Designing a nanobody against YwzG

The target is YwzG, a putative bacterial DNA-binding protein: MRITKDLVAASATPLVLGILAEGQSYGYAILRQVDELSGGQLEWTEGLLYPLLHRLERLGHVDSAWETPDGGRRRKYYRITEQGRAELAAQRQQWAAVVETLRGVWSATQFVRPMPALLWEVGG

The starting nanobody, numbered sequentially along its chain: QVQLQESGGGLVQAGGSLRLSCVASGRTDGLDMMVWFRQAPGKERKFVAAIEDGSTYYAESVKGRFTISRDNAKNTVHLQMNSLKPEDTAVYYCHSANFEKWEEYWGKGTQVTVSS

This is the structural model for those sequences.
Amino acid sequence: MRITKDLVAASATPLVLGILAEGQSYGYAILRQVDELSGGQLEWTEGLLYPLLHRLERLGHVDSAWETPDGGRRRKYYRITEQGRAELAAQRQQWAAVVETLRGVWSATQFVRPMPALLWEVGG
Amino acid sequence: QVQLQESGGGLVQAGGSLRLSCVASGRTDGLDMMVWFRQAPGKERKFVAAIEDGSTYYAESVKGRFTISRDNAKNTVHLQMNSLKPEDTAVYYCHSANFEKWEEYWGKGTQVTVSS
């Protein structure tokens, strides 16, 4: 199943911030992790992720630094900021409210299917 | 709707220079960041340079040799490529994105070939 562009766009910021809240990372690693976590259902590309990371840096939600290991390749690492953690918390609260509201409506119609465990795993 | 058109590619000897251009047309509001990527035969597409609101960013392999610039009056982004090397041989693509629509825009690319 492929998630619609509106939902992908709406979830992109909390996904990036959630990943970076667990530790710094770089573009390709973030892209791969979103693909693995979503089972390929979220359509993320290098061309969308890189400018998104830049926008988040402009907004003050992440910062970045180049790291050059000995004899190694320079990589631009991104880290969540304190302002980014506040934004992540706000996003988590809003998403929780939306999900709970939908569950309430679906339960009231008695056409309820259990939500997949995967949905709860992308909230963190 | 946004369209991106690259130009300025060609064949050049090592040590030479080229200037690429990318013209954006259509609904270009919201395209604050413009990006150059390149793709060598059989390789992954790789980031080269980006510009947003006067701030510039470069891949390690091109830093100091390439310069990205923007002419807002003409909706044009340039990539000045100096001290070219055979490993710079690739198709160069202009790119931008709109995050509210989760849409990305790519040009058709322009071939750069650097001979030794």

Every structure here is computed, and every effect on binding is a model's judgment of the predicted interface, not a measurement.

Q: The binder's Trp102, in CDR3, packs against the target's Lys5, Val8, Ala9, Ala12, Trp44, Leu48 and Leu52, and hydrogen-bonds to the backbone of Glu43. What does W102F do?

A: Computed binding goes down sharply, and the starting design stays the current lead. The model cannot place this mutant with confidence. Phenylalanine is smaller and lacks the indole NH, so it probably loses both packing and the hydrogen bond.

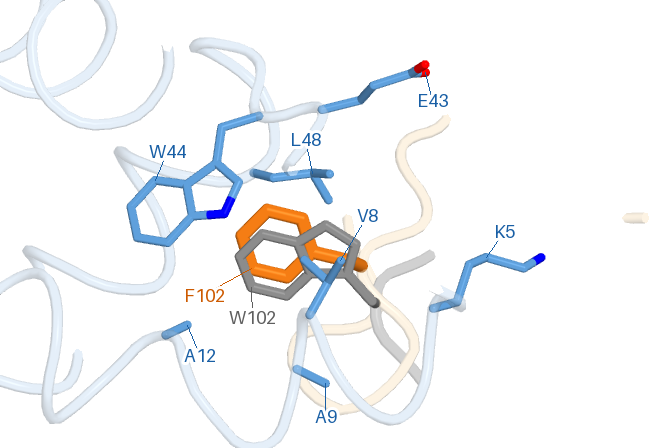
W102F, with the old side chain in gray, the new one in orange and target residues, including Val8, Glu43, Trp44 and Leu48, in blue. Each close-up shows one of several predicted models, with close polar atoms joined by dashes; some don't hold up in repeat predictions, and the text doesn't count them.

Q: In CDR2, Tyr57 rests against the target's His54. How does Y57D fare?

A: It is predicted to strengthen binding and becomes the current lead. Asp57 still touches His54 and forms a salt bridge with the target's Lys76, though it sits near the like-charged target Glu57. The binder's Met33 and Glu52 both reach Arg55, while its Phe99 loses Leu48. The added charge pairing plausibly outweighs the costs.

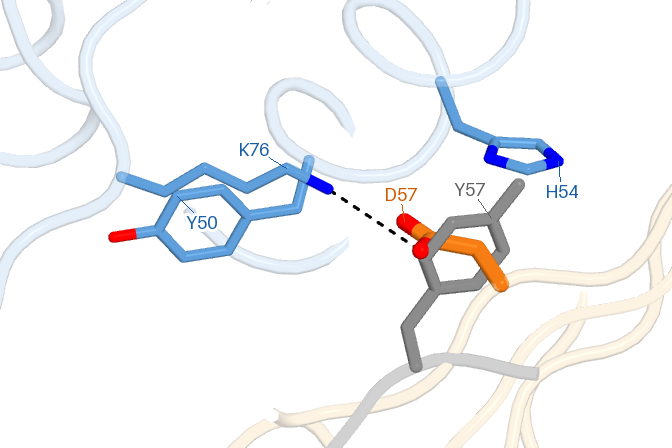
Y57D with the target's Tyr50, His54 and Lys76.

Q: Ala97 in CDR3 only grazes the target's Gly47 and Leu48. What follows from A97V?

A: Computed binding goes up, and this mutant takes over as the current lead. Val97 packs on the target's Leu48 and Pro51, Trp102 picks up contact with Leu52, and Asp57 is no longer close to Glu57. Valine's extra methyl groups probably fill a small hydrophobic gap.

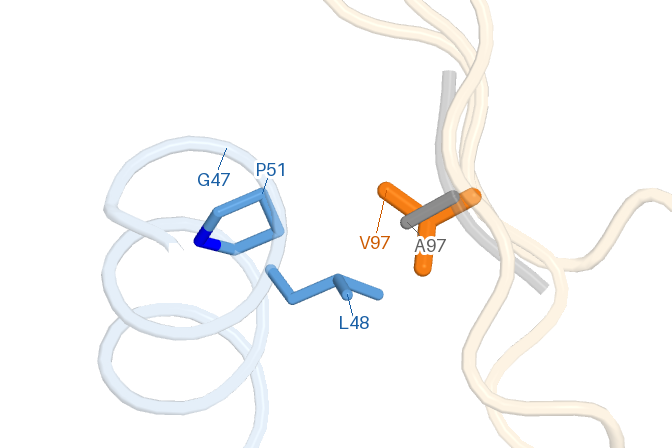
A97V with the target's Gly47, Leu48 and Pro51.

Q: Asp32 in CDR1 makes slight contact with the target's Arg55. Does D32A matter?

A: The change is predicted to be neutral and is not kept. Alanine also just brushes Arg55, which suggests that the acid contributes little in this design.

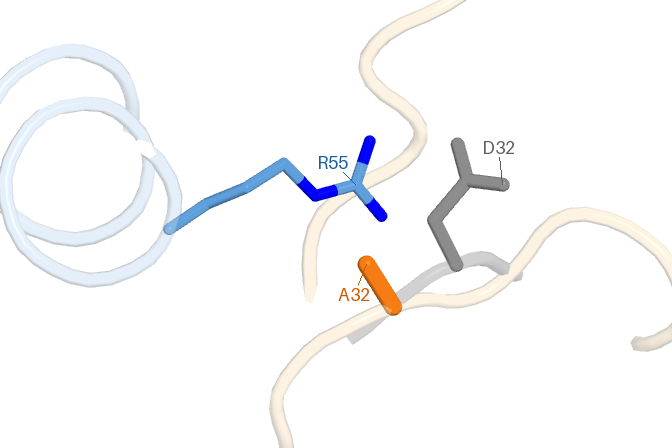
D32A with the target's Arg55.

Q: Phe99 in CDR3 lies against the target's Pro51, Leu52 and Arg55. What comes of F99D?

A: By the model, this mutant is far less likely to bind, so the current lead stands. Asp99 forms a salt bridge with Arg55 but gives up the ring's packing. The binder gains contacts with the target's Tyr50, yet Glu52 loses its bridge to Arg55, Ser55 leaves Arg58 and Glu104 leaves Gly47. A charge pair seems a poor substitute for covering this hydrophobic patch.

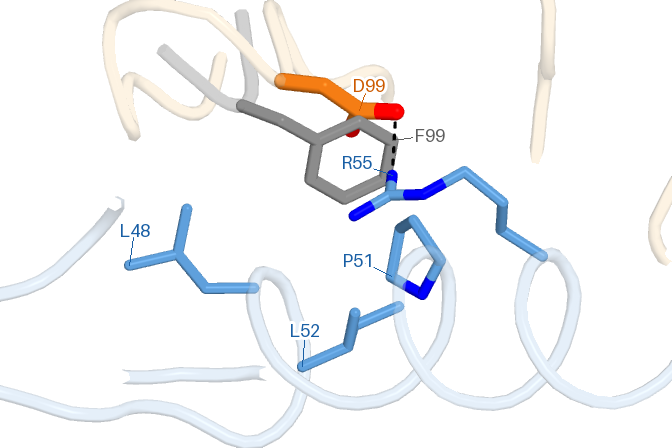
F99D with the target's Leu48, Pro51, Leu52 and Arg55.

Q: Trp102 still sits between the target's N-terminal helix and Trp44, Leu48 and Leu52. What about W102I?

A: It is predicted to be strongly deleterious and is dropped. No reliable binding pose emerges. Isoleucine is hydrophobic, but it is probably too short to span the pocket, and its side chain cannot hydrogen-bond to Glu43.

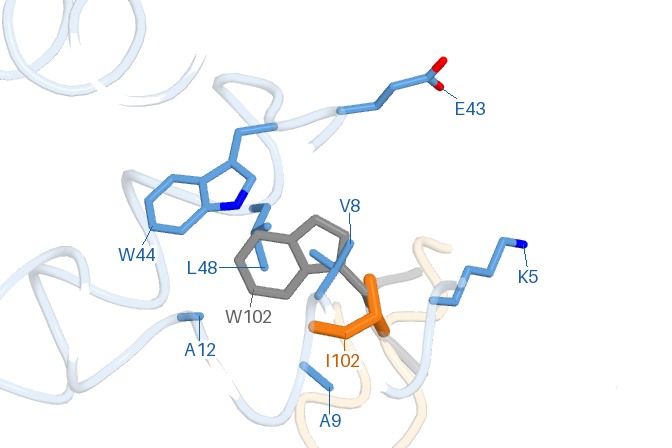
W102I with the target's Val8, Ala12, Glu43, Trp44 and Leu48.

Q: Lys101 in CDR3 hardly touches the target, with only a glancing contact at Lys5. What happens when K101D reverses its charge?

A: Computed binding goes down, and Lys101 stays. Asp101 merely brushes Lys5 and Ala9, while the binder's Glu103 gains a salt bridge with Lys5. These contacts do not explain the loss.

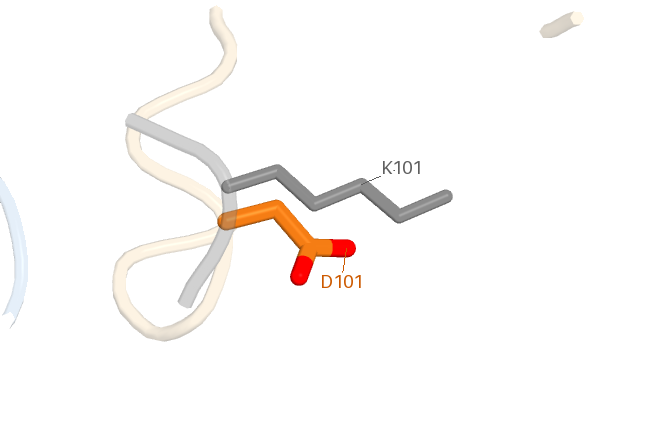
K101D, with no target residue near enough to be drawn.

Q: And what does K101E do to that same lysine at the edge of the interface?

A: The model sees little difference, and the current lead is retained. Glu101 scarcely touches Lys5, while Glu103 packs on Lys5 and again forms the salt bridge. Since glutamate is tolerated, negative charge alone is unlikely to explain the aspartate result. The shorter side chain may suit the loop less well.

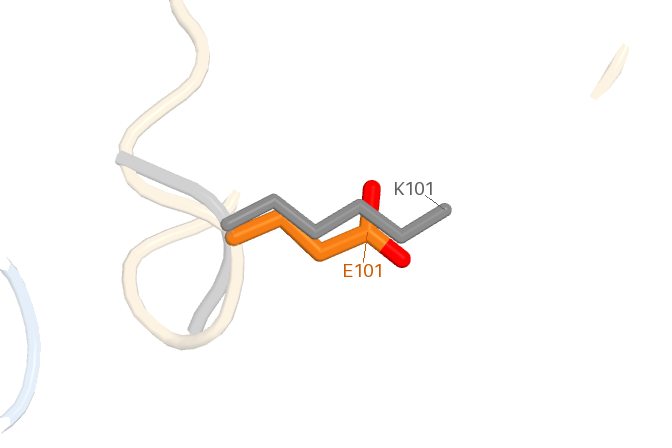
K101E, with no target residue within drawing range.

Q: Tryptophan at 102 both fills its pocket and hydrogen-bonds to the target's Glu43 backbone. How does W102Y compare?

A: It is predicted to weaken binding greatly and is set aside. The model finds no convincing arrangement for the complex. Tyrosine offers a ring and a hydrogen-bond donor, but presumably not in the geometry that indole provides.

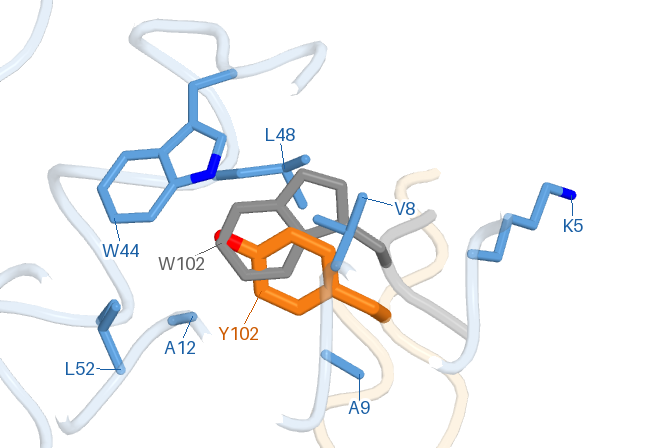
W102Y with the target's Val8, Ala12, Trp44, Leu48 and Leu52.

Q: Glu104 in CDR3 hydrogen-bonds to the target's Thr45 and packs on Gly47 and Leu48. What is the effect of E104I?

A: Computed binding falls steeply, so Glu104 remains. The mutant's position on the target is uncertain. Isoleucine cannot make the bond to Thr45, and its branched shape may fit poorly near the start of the helix that carries Gly47.

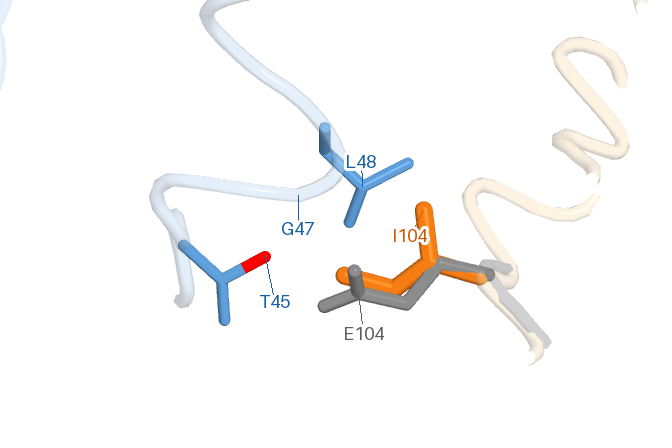
E104I, laid onto the earlier design's pose, with the target's Thr45, Gly47 and Leu48.

Q: The current lead carries Y57D/A97V, with Trp102 making its original contacts. What does W102F do in this background?

A: Again it is predicted to be strongly deleterious, and it is not kept. This time there is a pose to inspect. Phe102 packs on the target's Val8, Ala9, Ala12 and Leu48, but misses Lys5, Trp44, Leu52 and the Glu43 hydrogen bond. The smaller ring appears to do only part of the job.

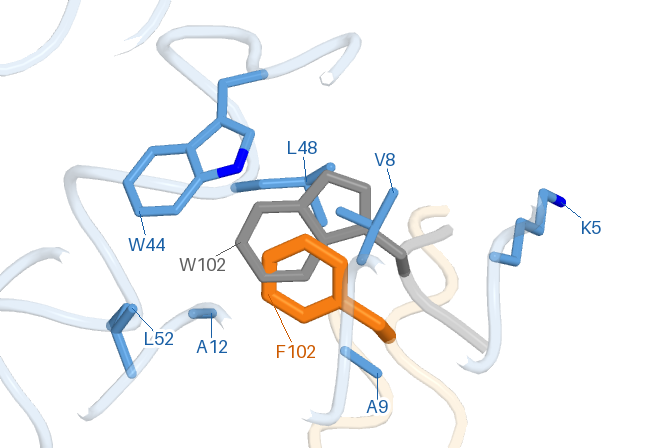
W102F with the target's Val8, Ala9, Ala12, Trp44, Leu48 and Leu52.

Q: Histidine, like the Trp102 that bonds to the target's Glu43, has a ring NH. Where does W102H leave binding?

A: The mutant is much less likely to bind, by the model, and tryptophan stays. It yields no trustworthy pose. A small polar ring probably cannot fill this largely hydrophobic pocket, so having a donor does not seem to be enough.

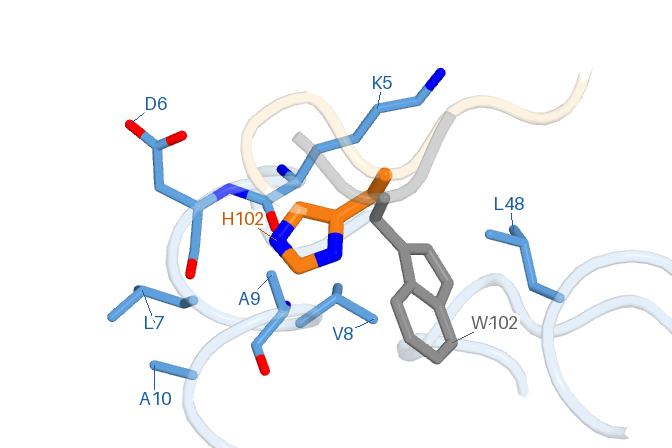
W102H, overlaid on the earlier design's pose, with the target's Lys5, Val8, Ala9 and Leu48.

Q: Val97 packs against the target's Leu48 and Pro51. What does V97N bring?

A: A predicted weakening of binding, which leaves the current lead in place. Asn97 only skims those residues, although the binder's framework Phe47 gains contact with the target's Tyr50. A polar amide is likely a poor match for this nonpolar surface.

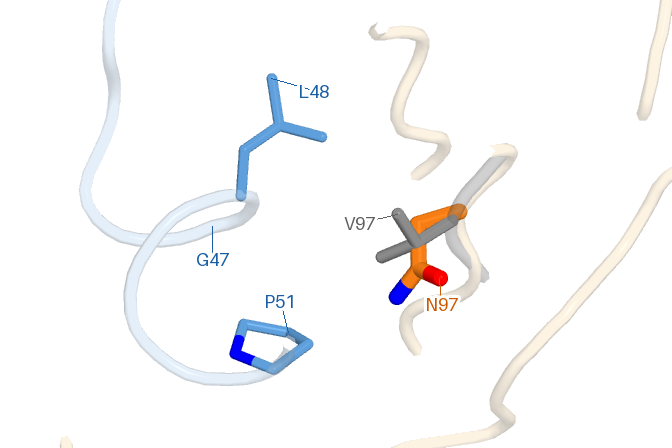
V97N with the target's Gly47, Leu48 and Pro51.

Q: Suppose V97Y puts a larger side chain in valine's place beside Leu48 and Pro51. What then?

A: Computed binding drops a long way, and the change is discarded. Tyr97 still packs on both, and the binder's framework gains contacts, Val35 with Tyr50 and Phe37 with Glu46 and Gly47. But Trp102 loses Val8 and Ala12, and Ser55 loses Arg58. The bulky ring probably shifts the binder and partly unseats the tryptophan.

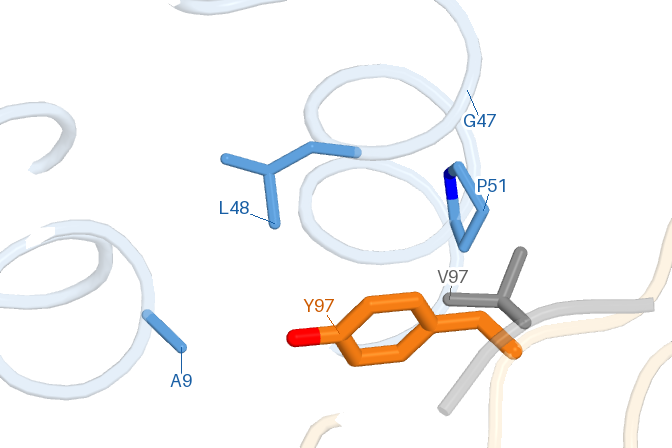
V97Y with the target's Ala9, Gly47, Leu48 and Pro51.

Q: The binder's Glu52, in CDR2, forms salt bridges with the target's Arg55 and Arg58, and packs on Arg58. How does E52Q turn out?

A: It is predicted to be about neutral, and Glu52 is retained. Gln52 loses the salt bridges but hydrogen-bonds to His54 and packs on His54 and Arg55. These new contacts may make up for the lost charge.

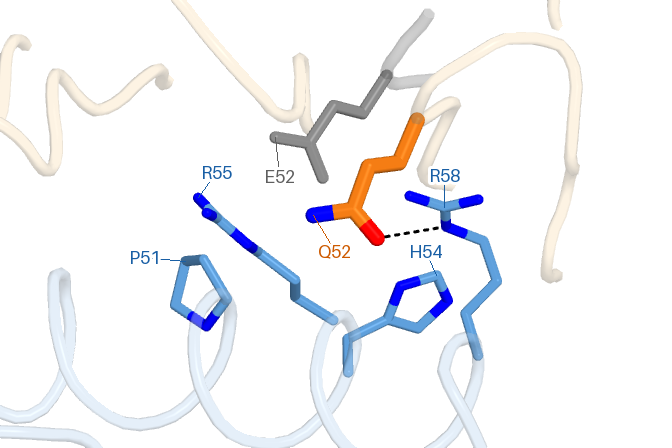
E52Q with the target's Pro51, His54, Arg55 and Arg58.

Q: Threonine has nearly the shape of the Val97 that lies on the target's Leu48 and Pro51. What does V97T do?

A: Computed binding goes down, and valine keeps its place. Thr97 makes only faint contact with Gly47, Leu48 and Pro51. Swapping a methyl for a hydroxyl preserves size, so polarity is the likely cost, as with asparagine.

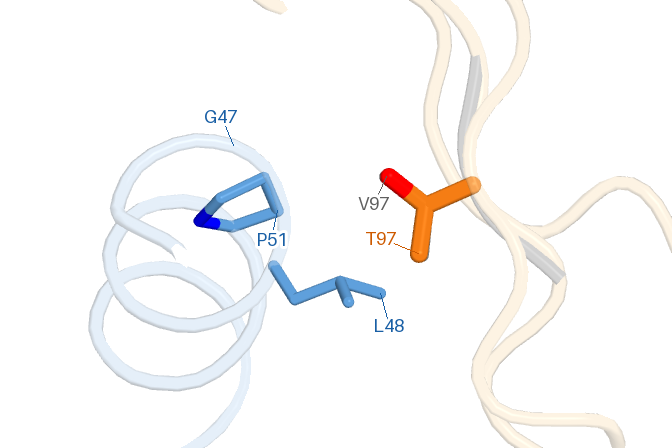
V97T with the target's Gly47, Leu48 and Pro51.

Q: Glu100 in CDR3 lightly brushes the target's Asp6 and Ala9. How does E100S fare?

A: The change is predicted to be beneficial, giving a new current lead. Ser100 touches the same residues just as lightly, and the binder's Asp57 is again near the target's Glu57. The contacts do not explain the gain, though removing a negative charge near Asp6 may ease repulsion.

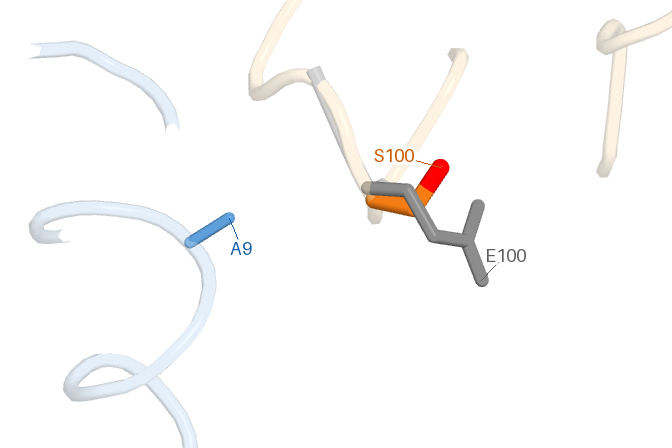
E100S with the target's Ala9.

Q: The binder's Ser55, in CDR2, packs against the target's Arg58. What results from S55P?

A: It is predicted to weaken binding and is not carried forward. Pro55 still packs on Arg58, and Trp102 gains contact with Lys5, so the contacts offer no clear cause. Proline may restrict the CDR2 backbone unfavorably.

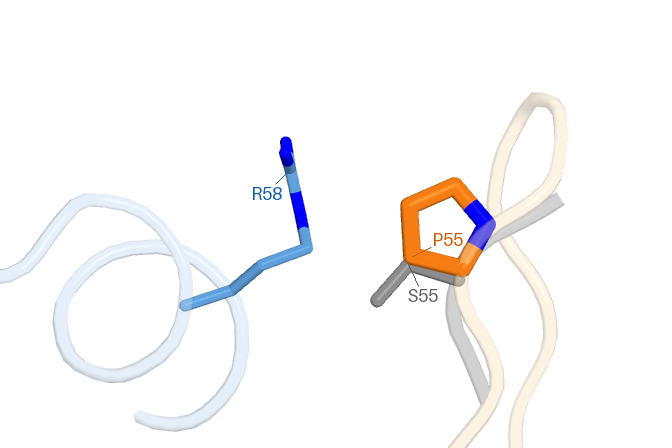
S55P with the target's Arg58.

The best design overall carries Y57D/A97V/E100S. Its interface is modelled with confidence, and it is predicted to bind far better than the start.

Its sequence is: QVQLQESGGGLVQAGGSLRLSCVASGRTDGLDMMVWFRQAPGKERKFVAAIEDGSTDYAESVKGRFTISRDNAKNTVHLQMNSLKPEDTAVYYCHSVNFSKWEEYWGKGTQVTVSS

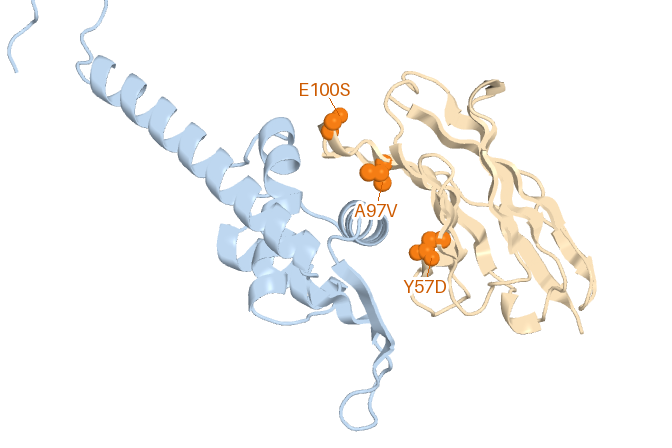
The final complex, with the target in pale blue, the binder in pale orange and the changed side chains as orange spheres.

The predictions favor a binder anchored by CDR3. Position 102 wants tryptophan, packed among the target's Val8, Ala9, Ala12, Trp44, Leu48 and Leu52 and bonded to the Glu43 backbone. Position 97 wants a small branched hydrophobe, valine, against Pro51, and Phe99 covers Pro51, Leu52 and Arg55. Glu104 hydrogen-bonds to Thr45, while the untested His95 bonds to the Gly47 backbone.

Around the target's His54, Arg55 and Arg58, the model favors acidic or polar binder residues. Aspartate beats tyrosine at 57 and hydrogen-bonds to His54 in the final model, where its bridge to Lys76 is absent. Position 52 accepts glutamate or glutamine. Asp32 ends up bridging to Arg55, although alanine was tolerated there earlier. Near the target's Asp6, serine is preferred to glutamate at 100.

The predictions argue against smaller side chains at 102, polar or bulky ones at 97, aspartate at 99 or 101, isoleucine at 104 and proline at 55. Above all, they favor keeping the hydrophobic packing intact, even when a new salt bridge is on offer.